Biochemist: The target is a carboxypeptidase regulatory-like domain-containing protein from Planctomycetaceae, possibly just one domain of it, and the binder is a 79-residue minibinder.

Target sequence: MKFSGYSMIVPCCIFLLMTGCSGGAPEFSEKLTPVTGTVTVNGKPTPGVAVTFTPEAGTSGTGGHAVTDEQGKYQVLHRTDQAGIQPGKYLVTFSKITQKDGTPIPEGKGLADVDWMQGIPPQYSKAENSKVKAEIAETPANIDFELKF

Starting design: SKEEIRKLVVKFMRRNEPFFMMIFLLVLGKEITKEDWKELRELAYEAVEEYKREHPSLSEDLLFYLVKEEVVYRFFRRR

The two are predicted to dock like this:
């Protein structure tokens, strides 16, 4: 196995153990804190913003990810795609990928298929530059992010 | 058909962009590049094709779950 971690996320080993199972994806059993919110860019709720929660030193867990809907609202998903994230302190980064001319990625195309650029500046989109943090407790949270640039 | 597989792969990749961004930061401590996206897409295509051939009745949700786990495994096993 190439991953170090606290669960078997490598499909080869897990797949062999799971070959007798039917139905959907395995459920993650660790308790996750629900986190929702809104992302605004220059005062406007902004759709299609990917939001990444990366654990800081001292936080156990695998982080969380989200993408904002048409109203700029997001719900954090754990690595397992279940709603929520482990409690802890997180660095937050934002991404909104566009084509080089600033237009959205065409339907039927992905990031491997087009020339794209990051539409969110490095102060929010690069982990080494972001100063946006979130502290997640055990109680559900609503966390709004305002990006100005 | 190859076009059906291609459409599934694009859908899979678009749905999982935030996940791959997260896992790259978590595991490698780096931002995902276009070359990484191309490698992930190639691995996804191979996995979708293999699962569809061997298990043609898989639901889309189960297929995508299995493909995501396989792509992660294959991408990171050499690193």
């Amino acid at each position: 196995m190439k991953f170090s971690g606290y669960s078997m996320i490598v499909p080869c080993c897990i797949f062999l153990l799971m070959t007798g199972c039917s139905g959907g994806a395995p459920e993650f059993s660790e308790k996750l804190t629900p986190v929702t919110g809104t992302v605004t860019v220059n005062g406007k709720p902004t759709p299609g913003v990917a939001v990444t929660f990366t654990p800081e030193a001292g936080t156990s867990g695998t982080g969380g990810h989200a993408v904002t809907d048409e109203q700029g609202k997001y719900q954090v998903l754990h690595r397992t795609d279940q709603a929520g994230i482990q409690p802890g302190k997180y660095l937050v980064t934002f991404s909104k990928i566009t084509q080089k001319d600033g237009t959205p990625i065409p339907e039927g195309k992905g990031l491997a298929d087009v020339d794209w650029m990051q539409g969110i500046p490095p102060q929010y989109s690069k982990a080494e530059n972001s100063k946006v943090k979130a502290e997640i407790a055990e109680t559900p949270a609503n966390i709004d992010f305002e990006l100005k640039f | 058909s190859k076009e059906e597989i291609r459409k599934l792969v694009v859908k899979f990749m678009r749905r999982n962009e935030p996940f791959f961004m997260m896992i790259f930061l978590l595991v490698l401590g780096k931002e995902i590049t276009k070359e990484d996206w191309k490698e992930l897409r190639e691995l996804a295509y191979e996995a979708v094709e293999e699962y569809k051939r061997e298990h043609p009745s898989l639901s889309e949700d189960l297929l995508f779950y299995l493909v995501k786990e396989e792509v992660v495994y294959r991408f990171f096993r050499r690193r």

How does this design sit on the target?

Structural biologist: The structures are computed, and the effects on binding are estimates that no experiment has tested. The binder has three helices. Helix 1 lays P18, F19 and M22 around target H65, while its R14 hydrogen-bonds to the backbone of the target's 105–115 loop. Helix 2 meets the same loop through K34, W37, K38 and R41. Between these helices, binder E31 pairs with target K126, and on helix 3, K68 pairs with target D81.

Biochemist: Let's call the best design so far the parent, and make each mutant from it. What does L25M/R77A do?

Structural biologist: It scores above the starting design and becomes the parent. On helix 1, M25 keeps the leucine's contact with target T52 and also reaches A127, plausibly because methionine is longer and more flexible. The binder shifts, so its P18 trades target A50 for V67 and its E31 gains a hydrogen bond to target Q118. Position 77 on helix 3 has no stable contact either way, though the swaps' effects can't be separated.

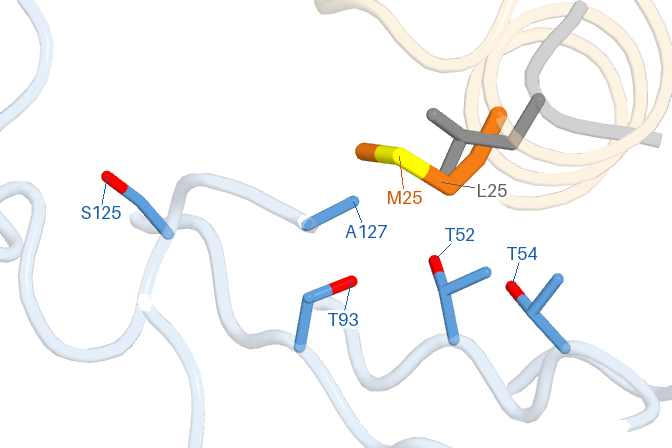
L25M, with the old side chain gray, the new one orange, and target residues including T52 and A127 blue. Dashes in these pictures mark polar contacts in a single prediction; the description keeps to bonds found in a majority of the models.

Biochemist: What about E31L/D61K?

Structural biologist: The modelled interaction gets much weaker, and no reliable pose emerges. Leucine in the binder's loop can supply neither the salt bridge to target K126 nor the hydrogen bond to Q118. Binder D61, on helix 3, has no regular partner, so I suspect the loss of E31.

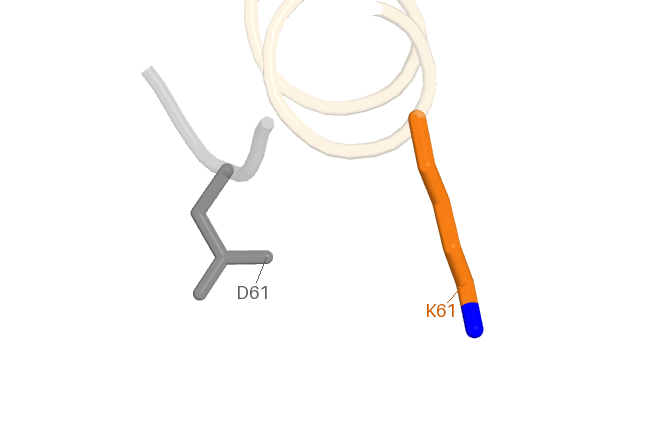
D61K laid onto the parent's pose, with no target residue near enough to draw.

Biochemist: And L40M/R41K/D61K/L62E?

Structural biologist: This set is expected to enhance affinity, and all four swaps carry forward. On helix 2, K41 preserves the arginine's packing against target A112 and salt bridge to D113, so either positive side chain seems to serve. Binder M40, K61 and E62 make no lasting contact, whereas L62 grazes target G23 in the old parent. Binder R14 adds packing against target G110, but the contacts don't clearly explain the gain. D61K is evidently acceptable in this company.

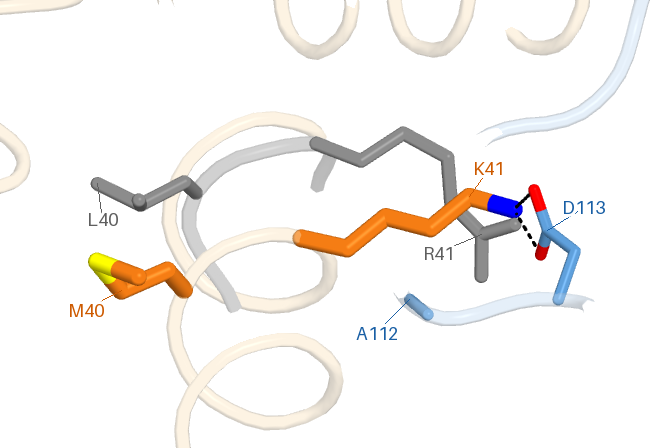
R41K and L40M with target A112 and D113.

Biochemist: How does V10S/P18R/M22L/E31D fare?

Structural biologist: It scores far below the parent and can't be placed with confidence. In the parent, V10 rests on target G108 and K109, P18 on target H65 and V67, and M22 among target T52, G64, H65 and R79. A bulky arginine or branched leucine may fit poorly along this face of helix 1, and the shorter D31 may struggle to reach target K126. No single swap can be blamed.

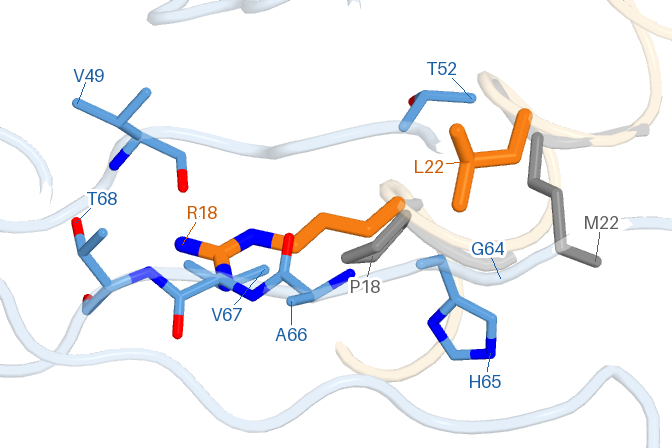
M22L and P18R laid onto the parent's pose, beside target T52, H65 and V67.

Biochemist: What happens with S1G/L26A?

Structural biologist: The modelled interaction gets stronger, making this the new parent. On helix 1, A26 gives up the leucine's contact with target P55 but still touches T62. Binder M22 now also reaches target T62 and G63, and binder Y65 meets target T80. A smaller side chain may let the helix settle closer to the target's loop. Position 1 stays off the interface, although its swap could contribute.

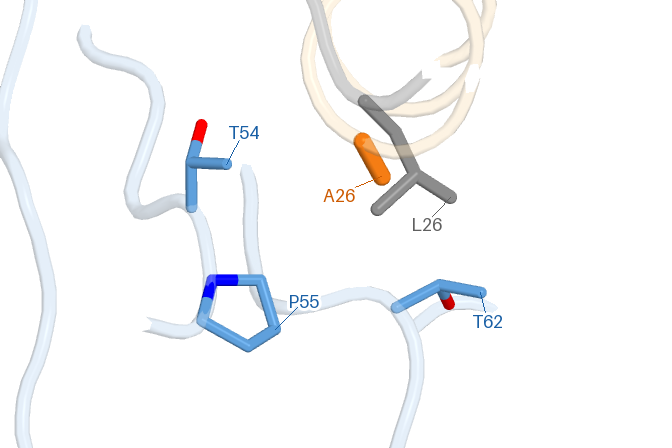
L26A with target T54, P55 and T62.

Biochemist: What does R14D/K38E do?

Structural biologist: It is expected to reduce affinity sharply, and the pose becomes uncertain. The parent's R14 lies along target I105, K109 and G110 and hydrogen-bonds to the backbone of target P106 and K109. Aspartate is much shorter and can't donate such bonds. Binder K38 touches target A112, so both swaps put negative charge by a loop carrying target D113 and D115, which may repel it.

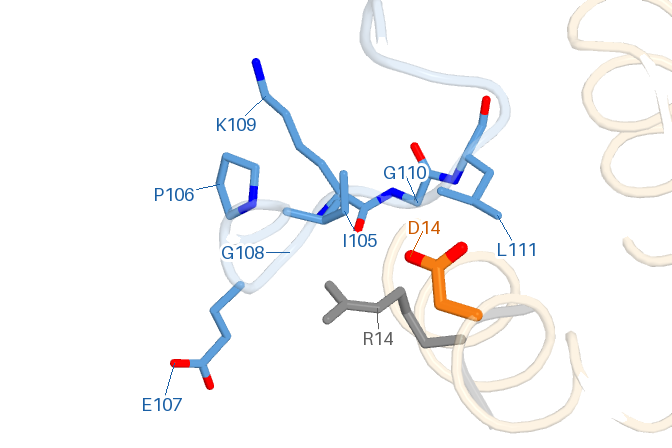
R14D laid onto the parent's pose, beside target residues I105 through L111.

Biochemist: And E62L/Y73P?

Structural biologist: That mutant falls far below the parent, with no dependable placement. Neither helix 3 position holds a contact in the parent, and L62 simply restores the starting residue. The likelier cause is P73, since proline lacks the backbone hydrogen needed within a helix and may distort the binder's fold.

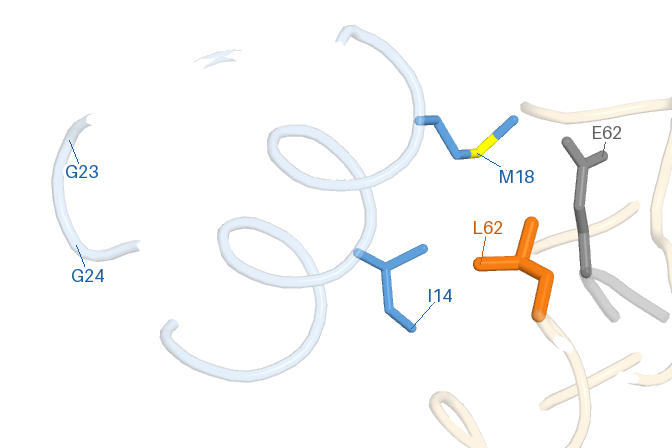
E62L with target I14, M18, G23 and G24.

Biochemist: How about F19L/Y73F?

Structural biologist: The modelled interaction becomes much weaker. On helix 1, L19 still touches target R79 and adds H65, while binder position 73 remains off the interface. However, binder M22 loses target T62, and binder Y65 loses target T80. A flat aromatic ring may suit the target's arginine better than leucine does, but these modest changes only partly explain so large a drop.

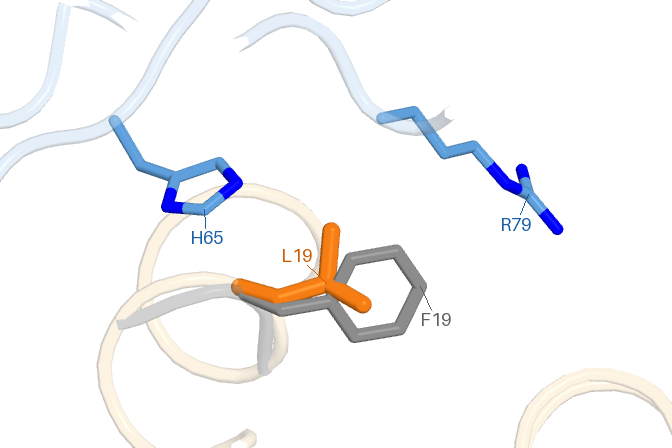
F19L with target H65 and R79.

Biochemist: What comes of F19W/M21I/E31L/K38L?

Structural biologist: It scores far below the parent. W19 packs against target H65 and R79 and hydrogen-bonds to the latter's backbone, but the binder shifts, taking its P18 off target H65 and its M22 off target T62 and G63. L31 touches target S125 in place of the glutamate's polar bonds. I21 remains a glancing contact, and L38 keeps target A112. The larger ring, the lost charge pair or both could be responsible.

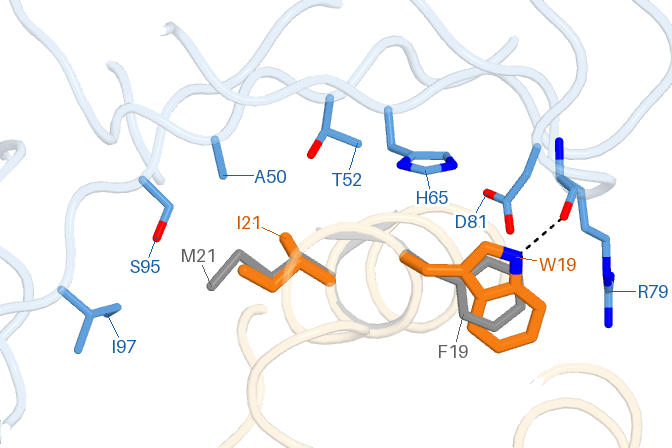
F19W and M21I with target residues including A50, T52, H65 and R79.

Biochemist: What is predicted for P18Q/E70Q?

Structural biologist: The pair should greatly reduce predicted affinity, and no convincing pose is found. The binder's compact, nonpolar P18 fits against target H65 and V67, a strand surface that may suit a longer, polar glutamine poorly. Proline could also shape helix 1 here. Binder E70 on helix 3 has no consistent contact, making it the lesser suspect.

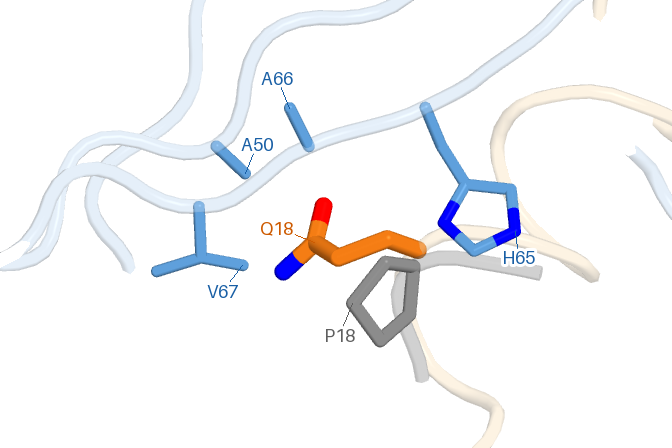
P18Q with target A50, H65, A66 and V67.

Biochemist: And F19I/K38R?

Structural biologist: The modelled interaction is far weaker. I19 touches target H65 instead of R79, and R38 only brushes target A112, where the lysine packs. Binder M22 and Y65 again lose target T62 and T80, respectively. The same losses accompany F19L, hinting that phenylalanine helps seat other parts of the interface.

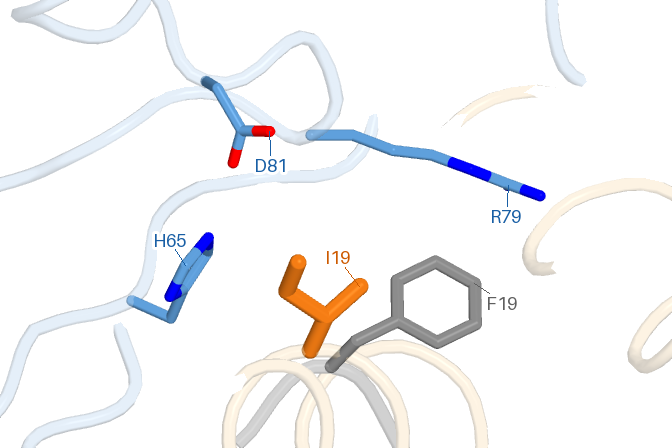
F19I with target H65, R79 and D81.

Biochemist: Where does P18Q/M25H/K41R/Y73Q land?

Structural biologist: Far below the parent. Q18 leaves target H65 and V67 for A50 and a hydrogen bond to S95. H25 loses the methionine's packing on target T52 and T54 and merely skims E128. In the shifted pose, binder M22 comes away from target G63, G64 and H65. R41 keeps the lysine's partners and Q73 has none, so the displaced helix 1 seems the main cost.

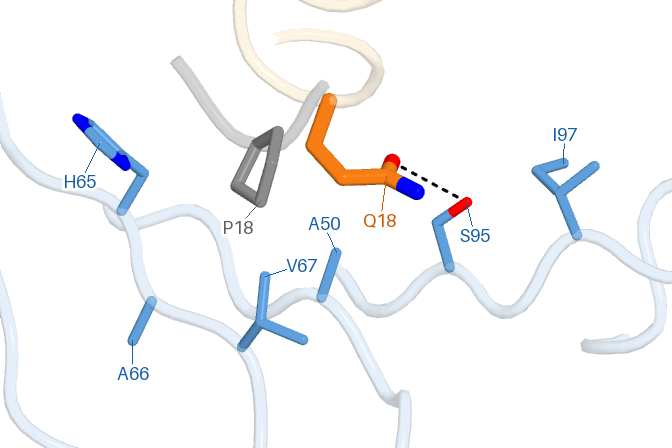
P18Q with target residues including A50, H65, V67 and S95.

Biochemist: What about V10I/I23L/E62G/E70V?

Structural biologist: These swaps are expected to reduce affinity substantially. I10 retains target G108 and K109, but L23 on helix 1 leaves target R79 for Y6 as the pose moves. Binder K68 also loses its hydrogen bond to the backbone of target R79. On helix 3, V70 just grazes target P11, and G62 has no partner but might loosen the helix. A poorer hold around target R79 is one plausible explanation.

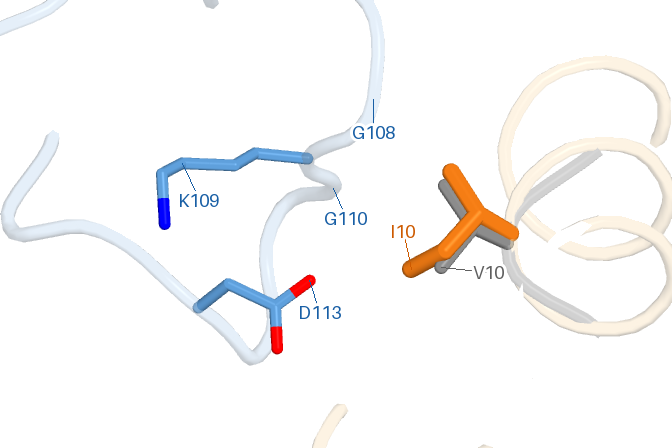
V10I with target G108, K109, G110 and D113.

Biochemist: How does M22Q/M25F/A26G/E62D compare?

Structural biologist: It scores far below the parent. Q22 hydrogen-bonds to target T62 and H65 but lacks the methionine's packing on G63 and R79. F25 and G26 make only glancing contacts, and D62 makes no stable one. The binder moves, costing its E31 both polar bonds and its K34 the packing on target W116. The new hydrogen bonds apparently don't make up for the lost fit.

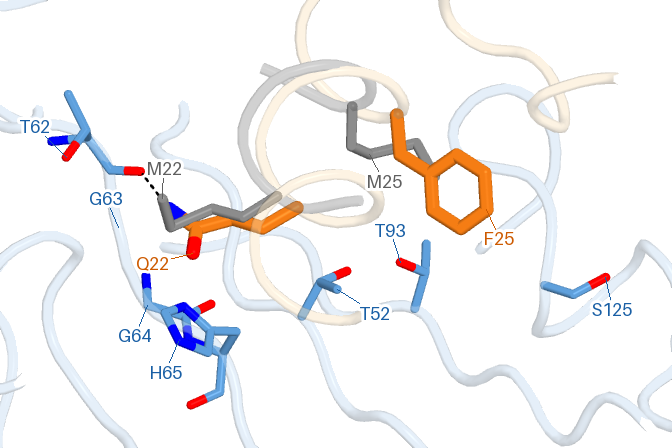
M22Q and M25F with target residues including T52, T62, H65 and T93.

Biochemist: What does H55I/K68H do?

Structural biologist: It makes the modelled interaction much weaker. The parent's K68 forms a salt bridge with target D81 and a hydrogen bond to the backbone of R79. Histidine, shorter and mostly neutral, only rests against that arginine. Binder R15 picks up target D81 in a shifted pose, but binder R14, P18 and M22 all lose some packing. Position 55, in a binder loop, stays off the interface, which points toward the lysine's loss.

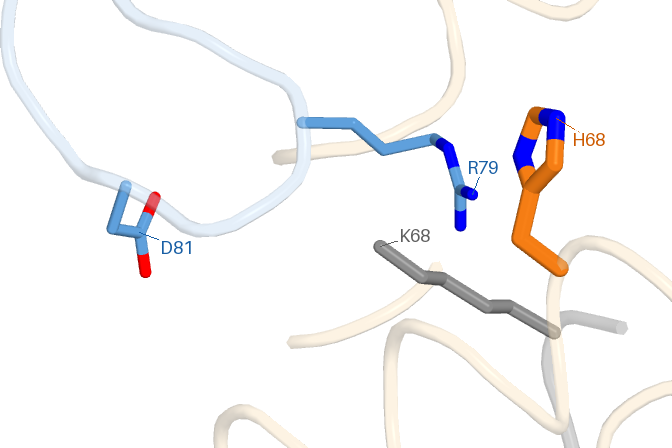
K68H with target R79 and D81.

Biochemist: And E31L/L66K?

Structural biologist: This mutant is expected to reduce affinity greatly, and its placement is unreliable. Leucine again removes the carboxylate that engages target Q118 and K126. Every mutant with E31L fares badly, though none isolates it. Binder L66 has no regular target contact, but a charge there might disturb how helix 3 packs within the binder.

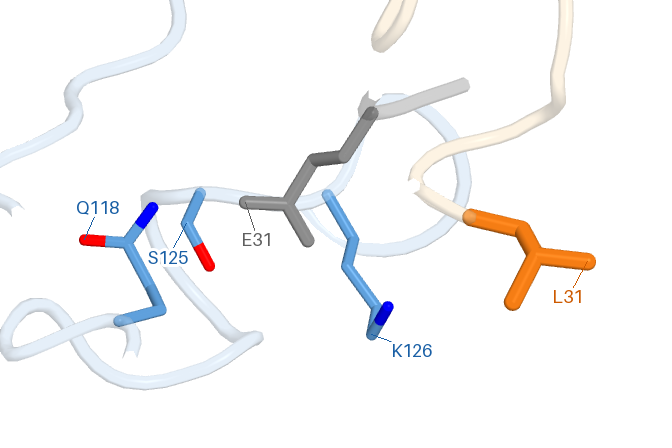
E31L laid onto the parent's pose, beside target Q118, S125 and K126.

Biochemist: What happens with F19L/K34Q?

Structural biologist: It scores far below the parent. On helix 2, Q34 keeps target V114 and W116 and adds hydrogen bonds to W116 and the backbone of L111, but a neutral amide can't keep the salt bridge to target D115. L19 again touches target H65 and R79, while binder Y65 loses target T80. Because F19L also appears in another poor mutant, the lost charge can't take all the blame.

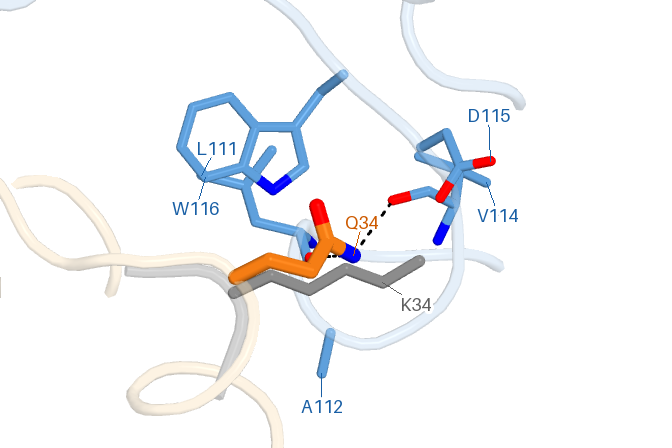
K34Q with target L111, A112, V114, D115 and W116.

Biochemist: Which design comes out best overall?

Structural biologist: The one combining L25M/R77A, L40M/R41K/D61K/L62E and S1G/L26A. It scores far above the start, and its interface is predicted with confidence.

Final design: GKEEIRKLVVKFMRRNEPFFMMIFMAVLGKEITKEDWKEMKELAYEAVEEYKREHPSLSEKELFYLVKEEVVYRFFARR

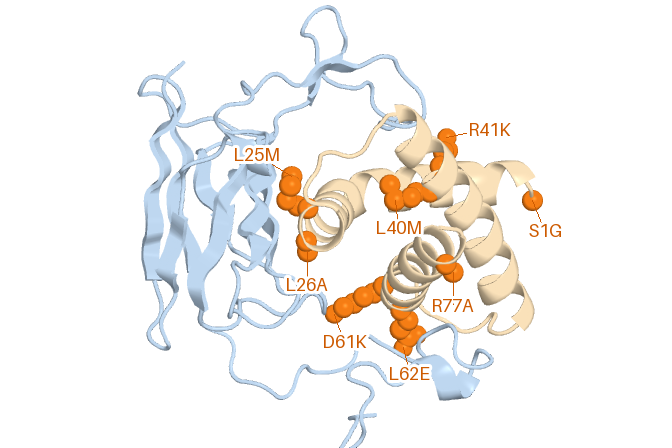
The final complex, with the target pale blue, the binder pale orange, and side chains that differ from the start as orange spheres.

Biochemist: So what does this target want from a binder?

Structural biologist: The swaps all come in groups, so individual preferences are inferences. On helix 1, the predictions favor a close nonpolar fit: compact P18 against target H65 and V67, F19 and I23 against target R79, flexible M22 and M25 around target T52, and small A26 beside target T62. Along the target's 105–115 loop, they favor binder R14 bonding to the backbone and positive side chains at 34 and 41 facing target D115 and D113. Binder W37 packs there too, but is never varied. Elsewhere, they favor binder E31 for target Q118 and K126, and binder K68 for target D81.

The predictions argue against removing or reversing those charges, replacing the binder's F19, putting polar side chains at its positions 18, 22 and 25, or introducing proline into helix 3. Extra hydrogen bonds don't rescue the mutants that give up this packing and charge pairing.